# Designing a minibinder for 7,8-dihydroneopterin aldolase

The target is 7,8-dihydroneopterin aldolase from Marinicella, an enzyme of folate biosynthesis.

Target sequence: MDAITIENFRADTTIGVHDWEQQQKQPIIVNLRLECDCQEAADSDNIADALDYFTLTEHLKAFLAHNKCALIEYLAQQLIDEIFKVFPKVMAIDLHLQKPEAINNALVGVKLHRQR

The site of interest is mostly helical and mixes hydrophobic side chains with histidines and charged groups. The binder has 70 residues, and its mutations fall in two helices.

Starting binder: GNEEEEERRELEERAVILMALILRLMKRLAEARERPDPSEETRREIEEIKRRLEEAYDAYYEVRRELRNQ

Structure prediction before any mutation:
Amino acid sequence: MDAITIENFRADTTIGVHDWEQQQKQPIIVNLRLECDCQEAADSDNIADALDYFTLTEHLKAFLAHNKCALIEYLAQQLIDEIFKVFPKVMAIDLHLQKPEAINNALVGVKLHRQR
Amino acid sequence: GNEEEEERRELEERAVILMALILRLMKRLAEARERPDPSEETRREIEEIKRRLEEAYDAYYEVRRELRNQ
Repeated sequence: MDAITIENFRADTTIGVHDWEQQQKQPIIVNLRLECDCQEAADSDNIADALDYFTLTEHLKAFLAHNKCALIEYLAQQLIDEIFKVFPKVMAIDLHLQKPEAINNALVGVKLHRQR
Repeated sequence: GNEEEEERRELEERAVILMALILRLMKRLAEARERPDPSEETRREIEEIKRRLEEAYDAYYEVRRELRNQ
């Protein structure tokens, strides 16, 4: 399946089980592989035929700016749900969400795969 | 009862209206950003669209939060 990739998407969100984490935003890093049929855009060179990854990244940035939750697993599922809800061309998603401030000297993250 | 059902329906309708506005603003933003060597007028248009998007998203997610609390 053809796919559009978005790598190292950085945004700030409220995430974590501790009270102090719920009082502030912290950075997260998201990598996405978005399965969609690219044939029409490849044939036409018309932006209207392509997955609108600009709108997609702006939508996710807004979603994350308004988000408060505890678990990275939950947030990752919510991000996938938002993409499926707003971008009907996306048929499957591989998502890797990292929480770089979770522990010292490591990048903690979660990887999810979901199909429509 | 009926009061809660009517309130939920009103919130859902408002969420649909706000998402439609957001998508129209995103389309305008994408079109404005595609202009090469943007003029000062274009830069001002982009900032105004961003301001309207911020307001629309704030309202949209307030509605979404209220729906979740139903």

Every structure here is predicted, and every verdict on binding is computed from those structures rather than measured. Each candidate is built from and compared with the template, meaning the best design so far. Mutations always refer to the binder. The first template is the starting binder, which has no reliable placement on the target.

## Candidate 1: M26S + E34M + D58S + R64W

For this binder, M26S + E34M + D58S + R64W is predicted to hinder binding. Helix 1 loses one methionine and gains another, while helix 2 gives up an acid and a base. Neither design docks convincingly, so contacts cannot explain the decline, and the template stays.

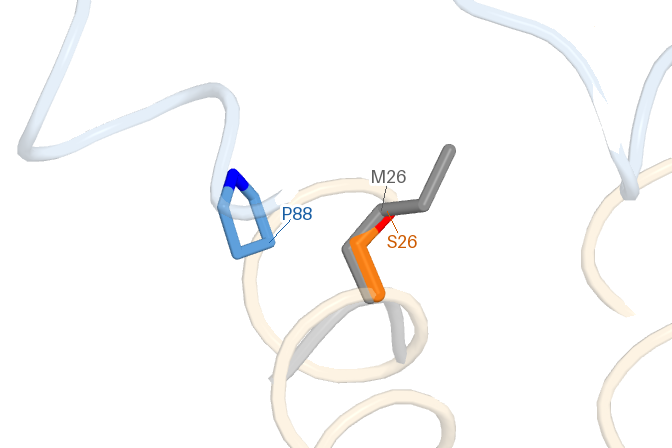
M26S near target P88, with the old binder laid onto the new pose, the old side chain gray, the new one orange and target residues blue. In every panel, a dashed line is a polar contact in that particular model; the discussion ignores those that don't recur across predictions.

## Candidate 2: A30L

Modeling suggests that, upon A30L, the binder gains affinity for the target. It now takes a definite pose, with L30 on helix 1 resting against target F54. Leucine reaches farther than alanine and plausibly gives that aromatic ring a hydrophobic partner. This candidate becomes the template.

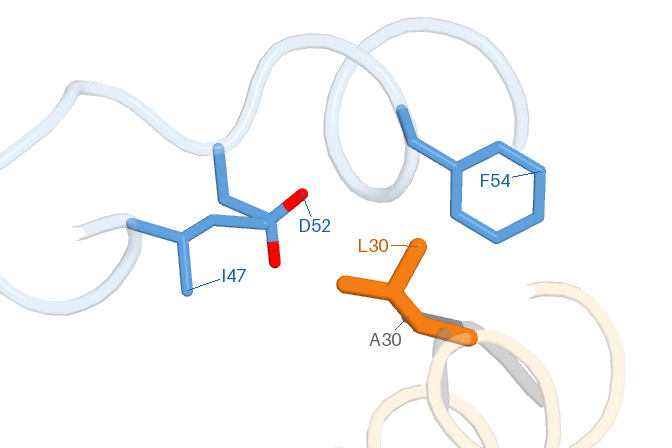
A30L with target I47, D52 and F54.

## Candidate 3: L30E + R33F + D58L

The model suggests that L30E + R33F + D58L leaves affinity far lower than before. In the template, binder L30 and R33 lie against target F54, and binder D58 on helix 2 hydrogen-bonds to target H66. The candidate has no dependable pose. Putting a charge in a hydrophobic contact and removing a hydrogen-bonding side chain could each contribute. None of these mutations is kept.

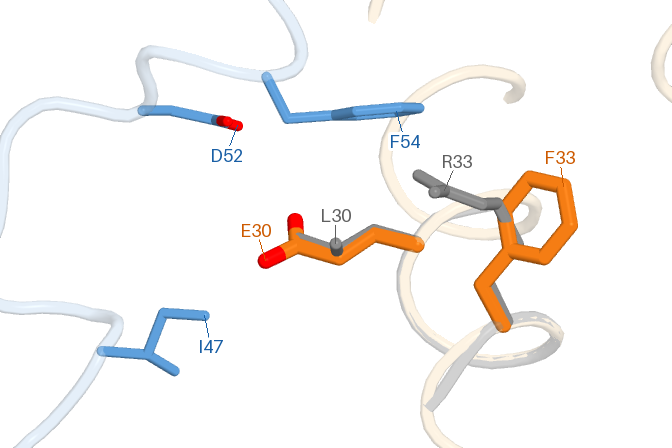
L30E + R33F laid onto the template's pose, beside target I47, D52 and F54.

## Candidate 4: L23F + R33Y

For this binder, L23F + R33Y is predicted to be roughly binding-neutral. On helix 1, F23 settles against target T55 and V86, which leucine only grazed, and Y33 takes over arginine's contact with target F54. Binder M19 also meets target H59. Extra contact need not improve a design, and the template is unchanged.

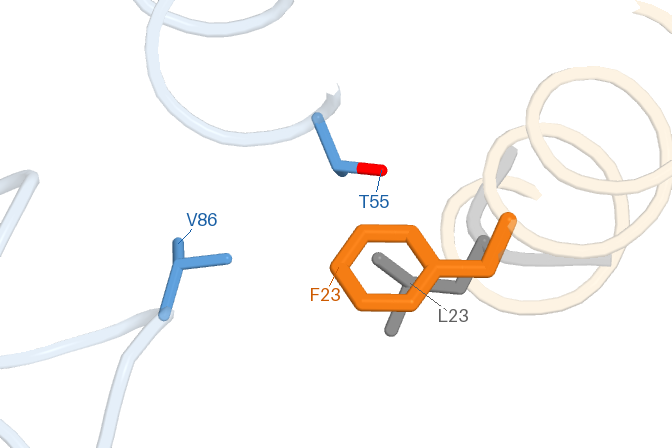
L23F with target T55 and V86.

## Candidate 5: Y57L + R64V

Modeling suggests that, upon Y57L + R64V, the binder loses affinity. On helix 2, Y57 hydrogen-bonds to target H59 and touches A62, whereas L57 lies against target E58 and H59 without that bond. V64 gives up arginine's salt bridge to target E82.

The pose also shifts: binder L30 and R33 leave target F54, binder K50 takes their place, and R33 pairs with target D52. Either lost polar interaction could explain the decline. The template stays.

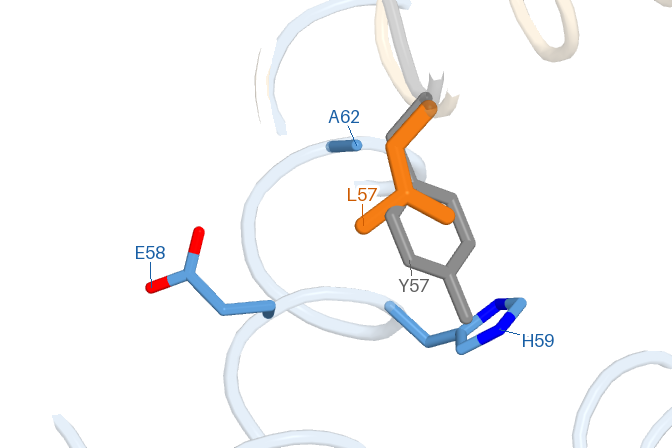
Y57L with target E58, H59 and A62, the old binder laid onto the new pose.

## Candidate 6: E10R + E34S + E62G

The model suggests that E10R + E34S + E62G leaves affinity higher than before. Binder E34 only brushed target I47, and none of the new residues holds a steady contact, so the contacts do not explain the gain. Removing glutamates might ease long-range repulsion from the site's acidic residues. All three mutations enter the template.

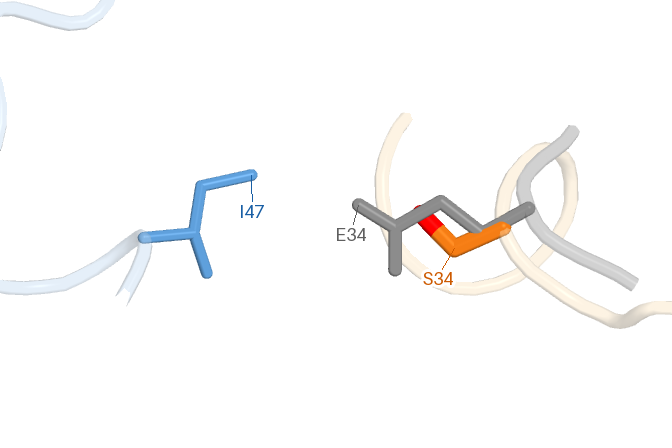
E34S with target I47.

## Candidate 7: M19S + L23A + R33A + Y60N

For this binder, M19S + L23A + R33A + Y60N is expected to hinder binding. S19 trades methionine's contact with target V86 for a hydrogen bond to target E82 and contact with K85. A33 cannot reach target F54, and binder positions 23 and 60 remain marginal.

The pose shifts and new contacts form, but binder D58 loses its bond to target H66, and binder Y61 leaves target F63 and H66. Shrinking several side chains seems to unseat useful contacts elsewhere. The candidate is set aside.

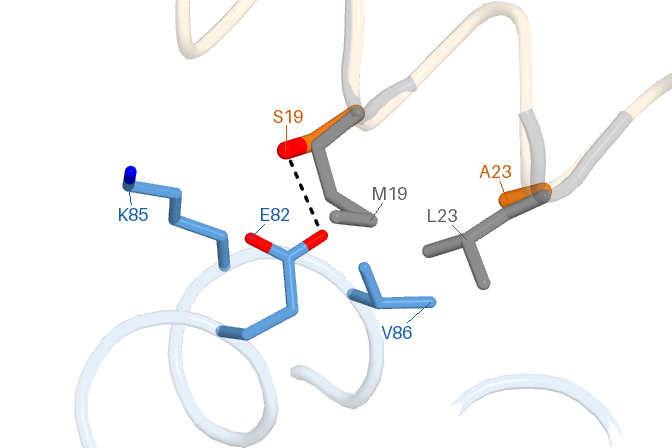
M19S + L23A with target E82, K85 and V86, the old binder laid onto the new pose.

## Candidate 8: M26Y + R64K

Modeling suggests that, upon M26Y + R64K, the binder loses affinity. Y26 meets target T55 and E58, as methionine did. K64 loses the salt bridge to target E82 yet stays near the positive target K85. Lysine keeps arginine's charge but lacks its broad guanidinium group, so it may retain the repulsion without the compensating bridge. The bulkier tyrosine could also contribute, and neither mutation is kept.

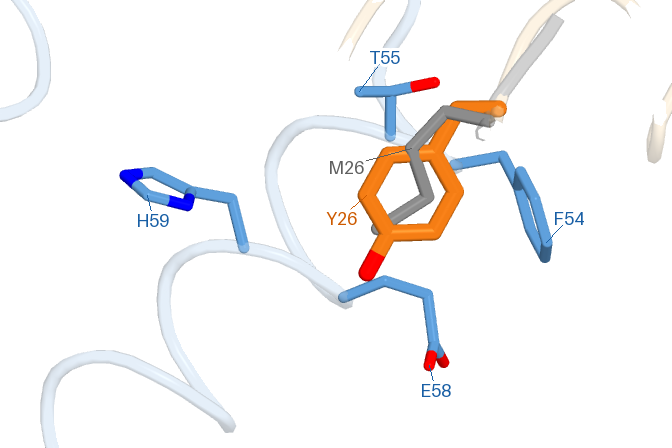
M26Y with target F54, T55, E58 and H59.

## Candidate 9: Y57L + R65F

The model suggests that Y57L + R65F leaves affinity far higher than before. Where R65 only skimmed target H66, F65 on helix 2 nestles against target F63, H66 and N67, a patch whose rings plausibly suit a flat, nonpolar partner. L57 again gives up the hydrogen bond to target H59 while lying against it and target E58.

The pose shifts. Binder L30 and R33 move from target F54 to A48 and I47 respectively, and binder M26 exchanges target E58 for F87. Y57L also appeared in candidate 5, so adding F65 while keeping R64 may make the difference, although the templates differ too. Both mutations are carried forward.

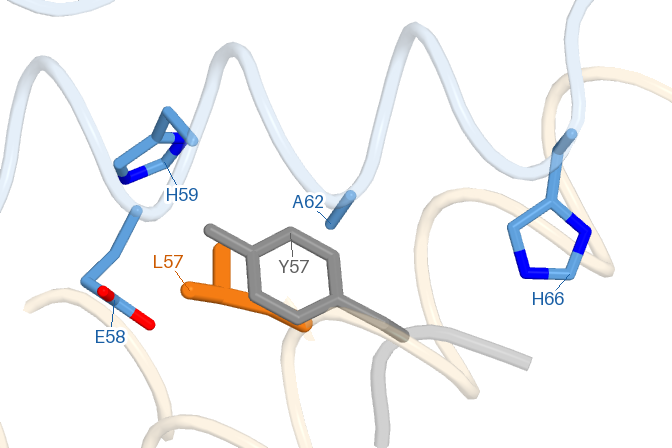
Y57L with target E58, H59, A62 and H66.

## Candidate 10: L29F + Y61F + F65Y

For this binder, L29F + Y61F + F65Y is predicted to hinder binding. F29 keeps leucine's contact with target F54 and adds T55. F61 preserves the ring's packing but loses the hydrogen bonds to target H59 and E82. Y65 leaves the target's F63, H66 and N67 patch for K68, perhaps because its hydroxyl is hard to accommodate there. The template stays.

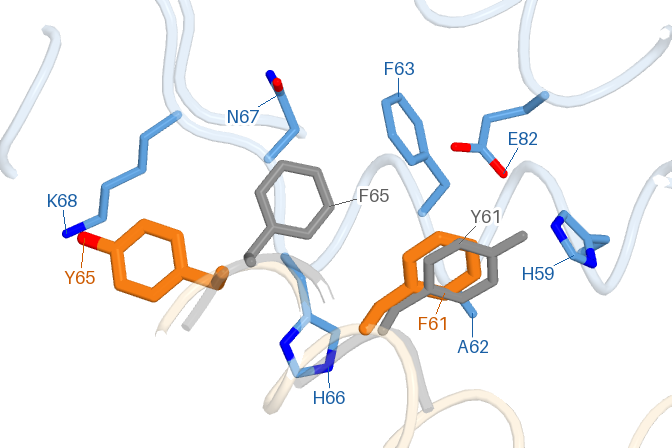
Y61F + F65Y with target H59, F63, H66, N67, K68 and E82.

## Candidate 11: S34A + K50L + Y61G + G62A

Modeling suggests that, upon S34A + K50L + Y61G + G62A, the binder loses a great deal of affinity. No trustworthy pose remains. In the template, S34 and G62 hardly reach the target, K50 leans on target F54, and Y61 spans target H59, A62, F63, H66 and E82. Y61G is the likeliest cause, since glycine removes that whole ring and can loosen a helix, but it is not tested alone. Nothing is carried forward.

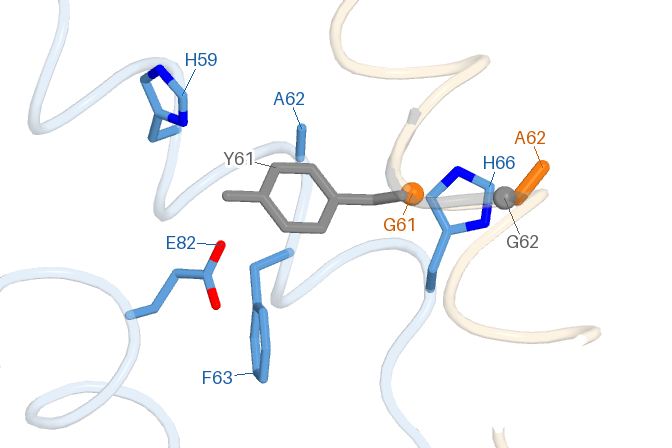
Y61G + G62A laid onto the template's pose, beside target H59, A62, F63, H66 and E82.

## Candidate 12: L30N

The model suggests that L30N leaves affinity about where it was. Leucine touches target I47 and A48, while the polar asparagine keeps only A48. Position 30 mattered in candidate 2, but it has since moved off target F54 and apparently no longer needs to be hydrophobic. The template keeps L30.

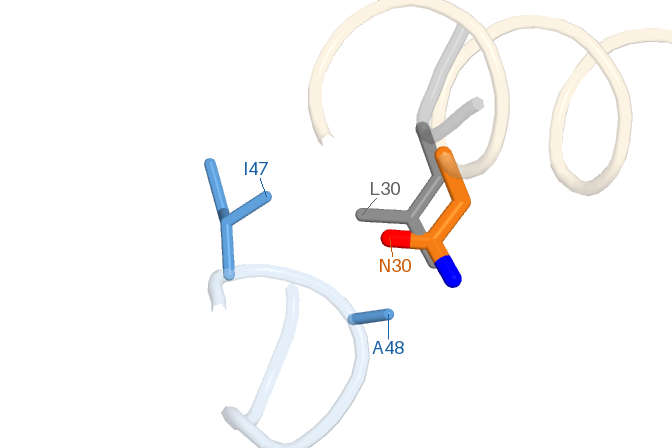
L30N with target I47 and A48.

## Candidate 13: L53M + R64M + F65M

For this binder, L53M + R64M + F65M is predicted to hinder binding severely. The candidate cannot be placed reliably. Binder L53 only grazed target T55, so the probable causes are the lost salt bridge to target E82 and the lost ring against target F63, H66 and N67. Methionine supplies neither a charge nor a flat face. The template stands.

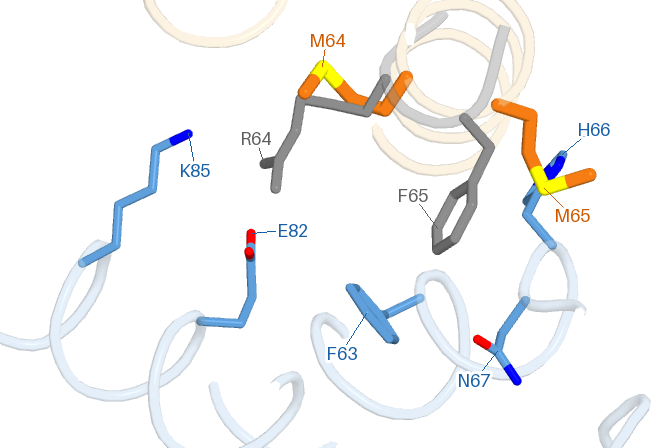
R64M + F65M laid onto the template's pose, beside target F63, H66, N67, E82 and K85.

## Candidate 14: M19F + L30P + Y61F

Modeling suggests that, upon M19F + L30P + Y61F, the binder roughly retains its affinity. F19 lies against target K85 and V86, where methionine made only glancing contact, and P30 still meets target A48 despite proline's tendency to disturb helices. F61 keeps its packing without the hydrogen bonds. The ring at 61 may therefore matter more than the hydroxyl, though F19 could be masking a loss. The template is unchanged.

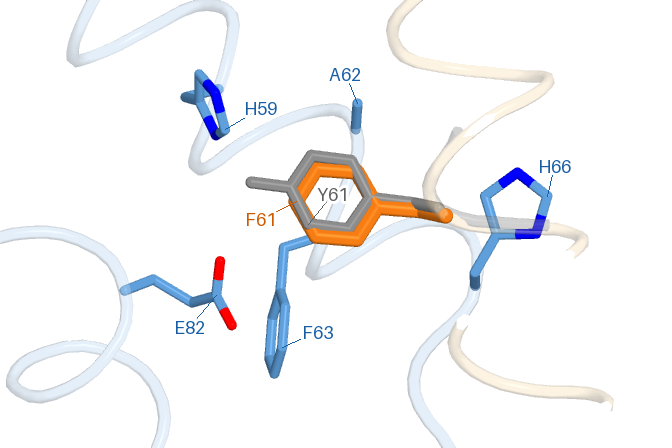
Y61F with target H59, A62, F63, H66 and E82.

## Candidate 15: M26I + D58E + R64V

The model suggests that M26I + D58E + R64V leaves affinity far lower than before. I26 keeps target T55 but loses F87, and binder R33 leaves target I47. The longer glutamate at binder position 58 still hydrogen-bonds to target H66, but the bond involving the backbone disappears. V64 cannot pair with target E82. Weakening both polar attachments of helix 2 is a plausible cause, and the candidate is dropped.

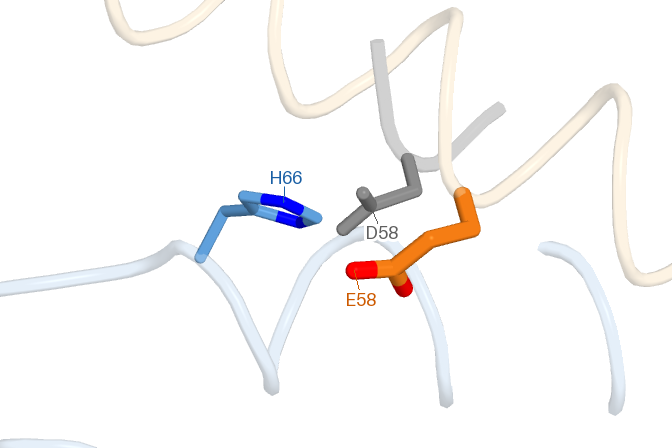
D58E with target H66.

## Candidate 16: M19E + M26V + L30N + E54S

For this binder, M19E + M26V + L30N + E54S is predicted to help binding. E19 loses methionine's faint contacts, V26 keeps target T55 but not F87, and N30 only brushes target I47 and D52. These lighter contacts do not explain the gain. S54 now just reaches target E58, so removing a negative charge there may help, but no candidate isolates that effect. All four mutations join the template.

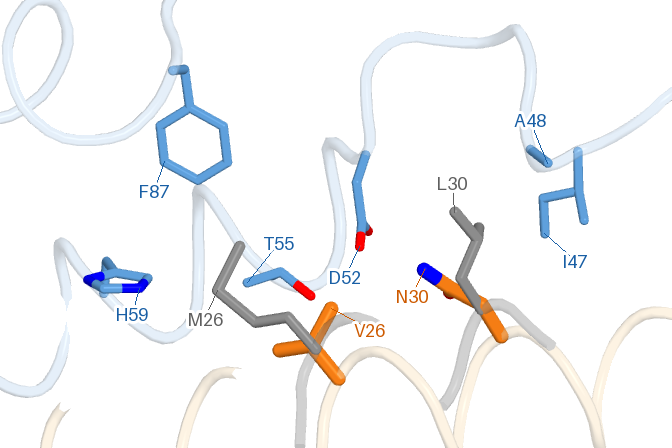
M26V + L30N with target I47, A48, D52, T55, H59 and F87.

## Candidate 17: K50R + R64D

Modeling suggests that, upon K50R + R64D, the binder loses much of its affinity. R50 rests on target F54 as lysine did. D64 reverses the charge that paired with target E82, and binder F65 slips off target F63 and picks up K68. Binder R68 now bridges to target E82, and binder Y60 bonds to target K85, apparently without making up the loss. The charge reversal is the likelier cause, and the template stays.

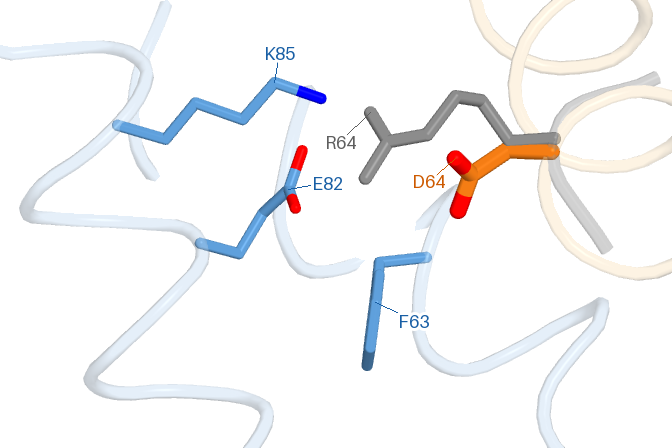
R64D with target F63, E82 and K85.

## Candidate 18: Y61F + F65Y

The model suggests that Y61F + F65Y leaves affinity far lower than before. As in candidate 10, F61 loses the hydrogen bonds to target H59 and E82, and Y65 abandons target F63, H66 and N67 for K68. Because Y61F was tolerated in candidate 14, suspicion falls mainly on the added hydroxyl at 65, although both mutations may contribute. Neither is kept.

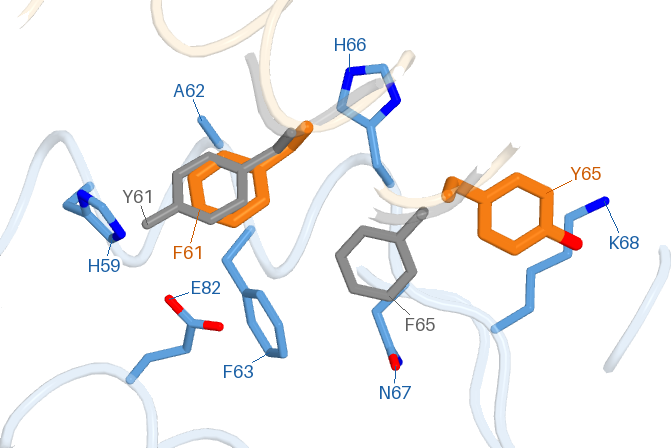
Y61F + F65Y with target H59, A62, F63, H66, N67, K68 and E82.

## The final design

The best design is candidate 16, which differs from the start by E10R + M19E + M26V + A30N + E34S + E54S + Y57L + E62G + R65F. It is predicted to bind far better than the starting binder, and its interface is modelled with confidence.

Final binder: GNEEEEERRRLEERAVILEALILRLVKRLNEARSRPDPSEETRREIEEIKRRLSEALDAYYGVRFELRNQ

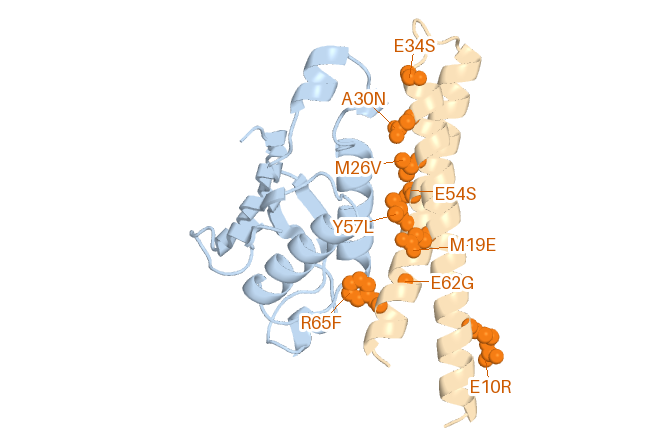
The whole final complex, with the target pale blue, the binder pale orange and side chains that differ from the start as orange spheres.

## What this target wants from a binder

The predictions favor an interface centered on binder helix 2. Position 61 calls for an aromatic ring across target H59, A62, F63 and H66, with tyrosine adding hydrogen bonds to target H59 and E82. Position 65 favors phenylalanine against target F63, H66 and N67. Arginine at 64 pairs with target E82, and every candidate replacing it fares worse, although none changes it alone. Aspartate at 58 hydrogen-bonds to target H66, and leucine at 57 fits against target E58 and H59.

Across the rest of the site, the favored design sets binder L29 and K50 against target F54 and a compact hydrophobic V26 against target T55. Binder R33 lies along target I47 and forms a salt bridge with target D52. In this pose, binder positions 19 and 30 accept quite varied side chains.

The predictions argue against removing the ring at binder position 61, putting tyrosine or methionine at 65, or replacing D58 or R64, even with a residue of the same charge. These cautions all come from combined mutations, so they are firmest where the pattern recurs, as it does for R64.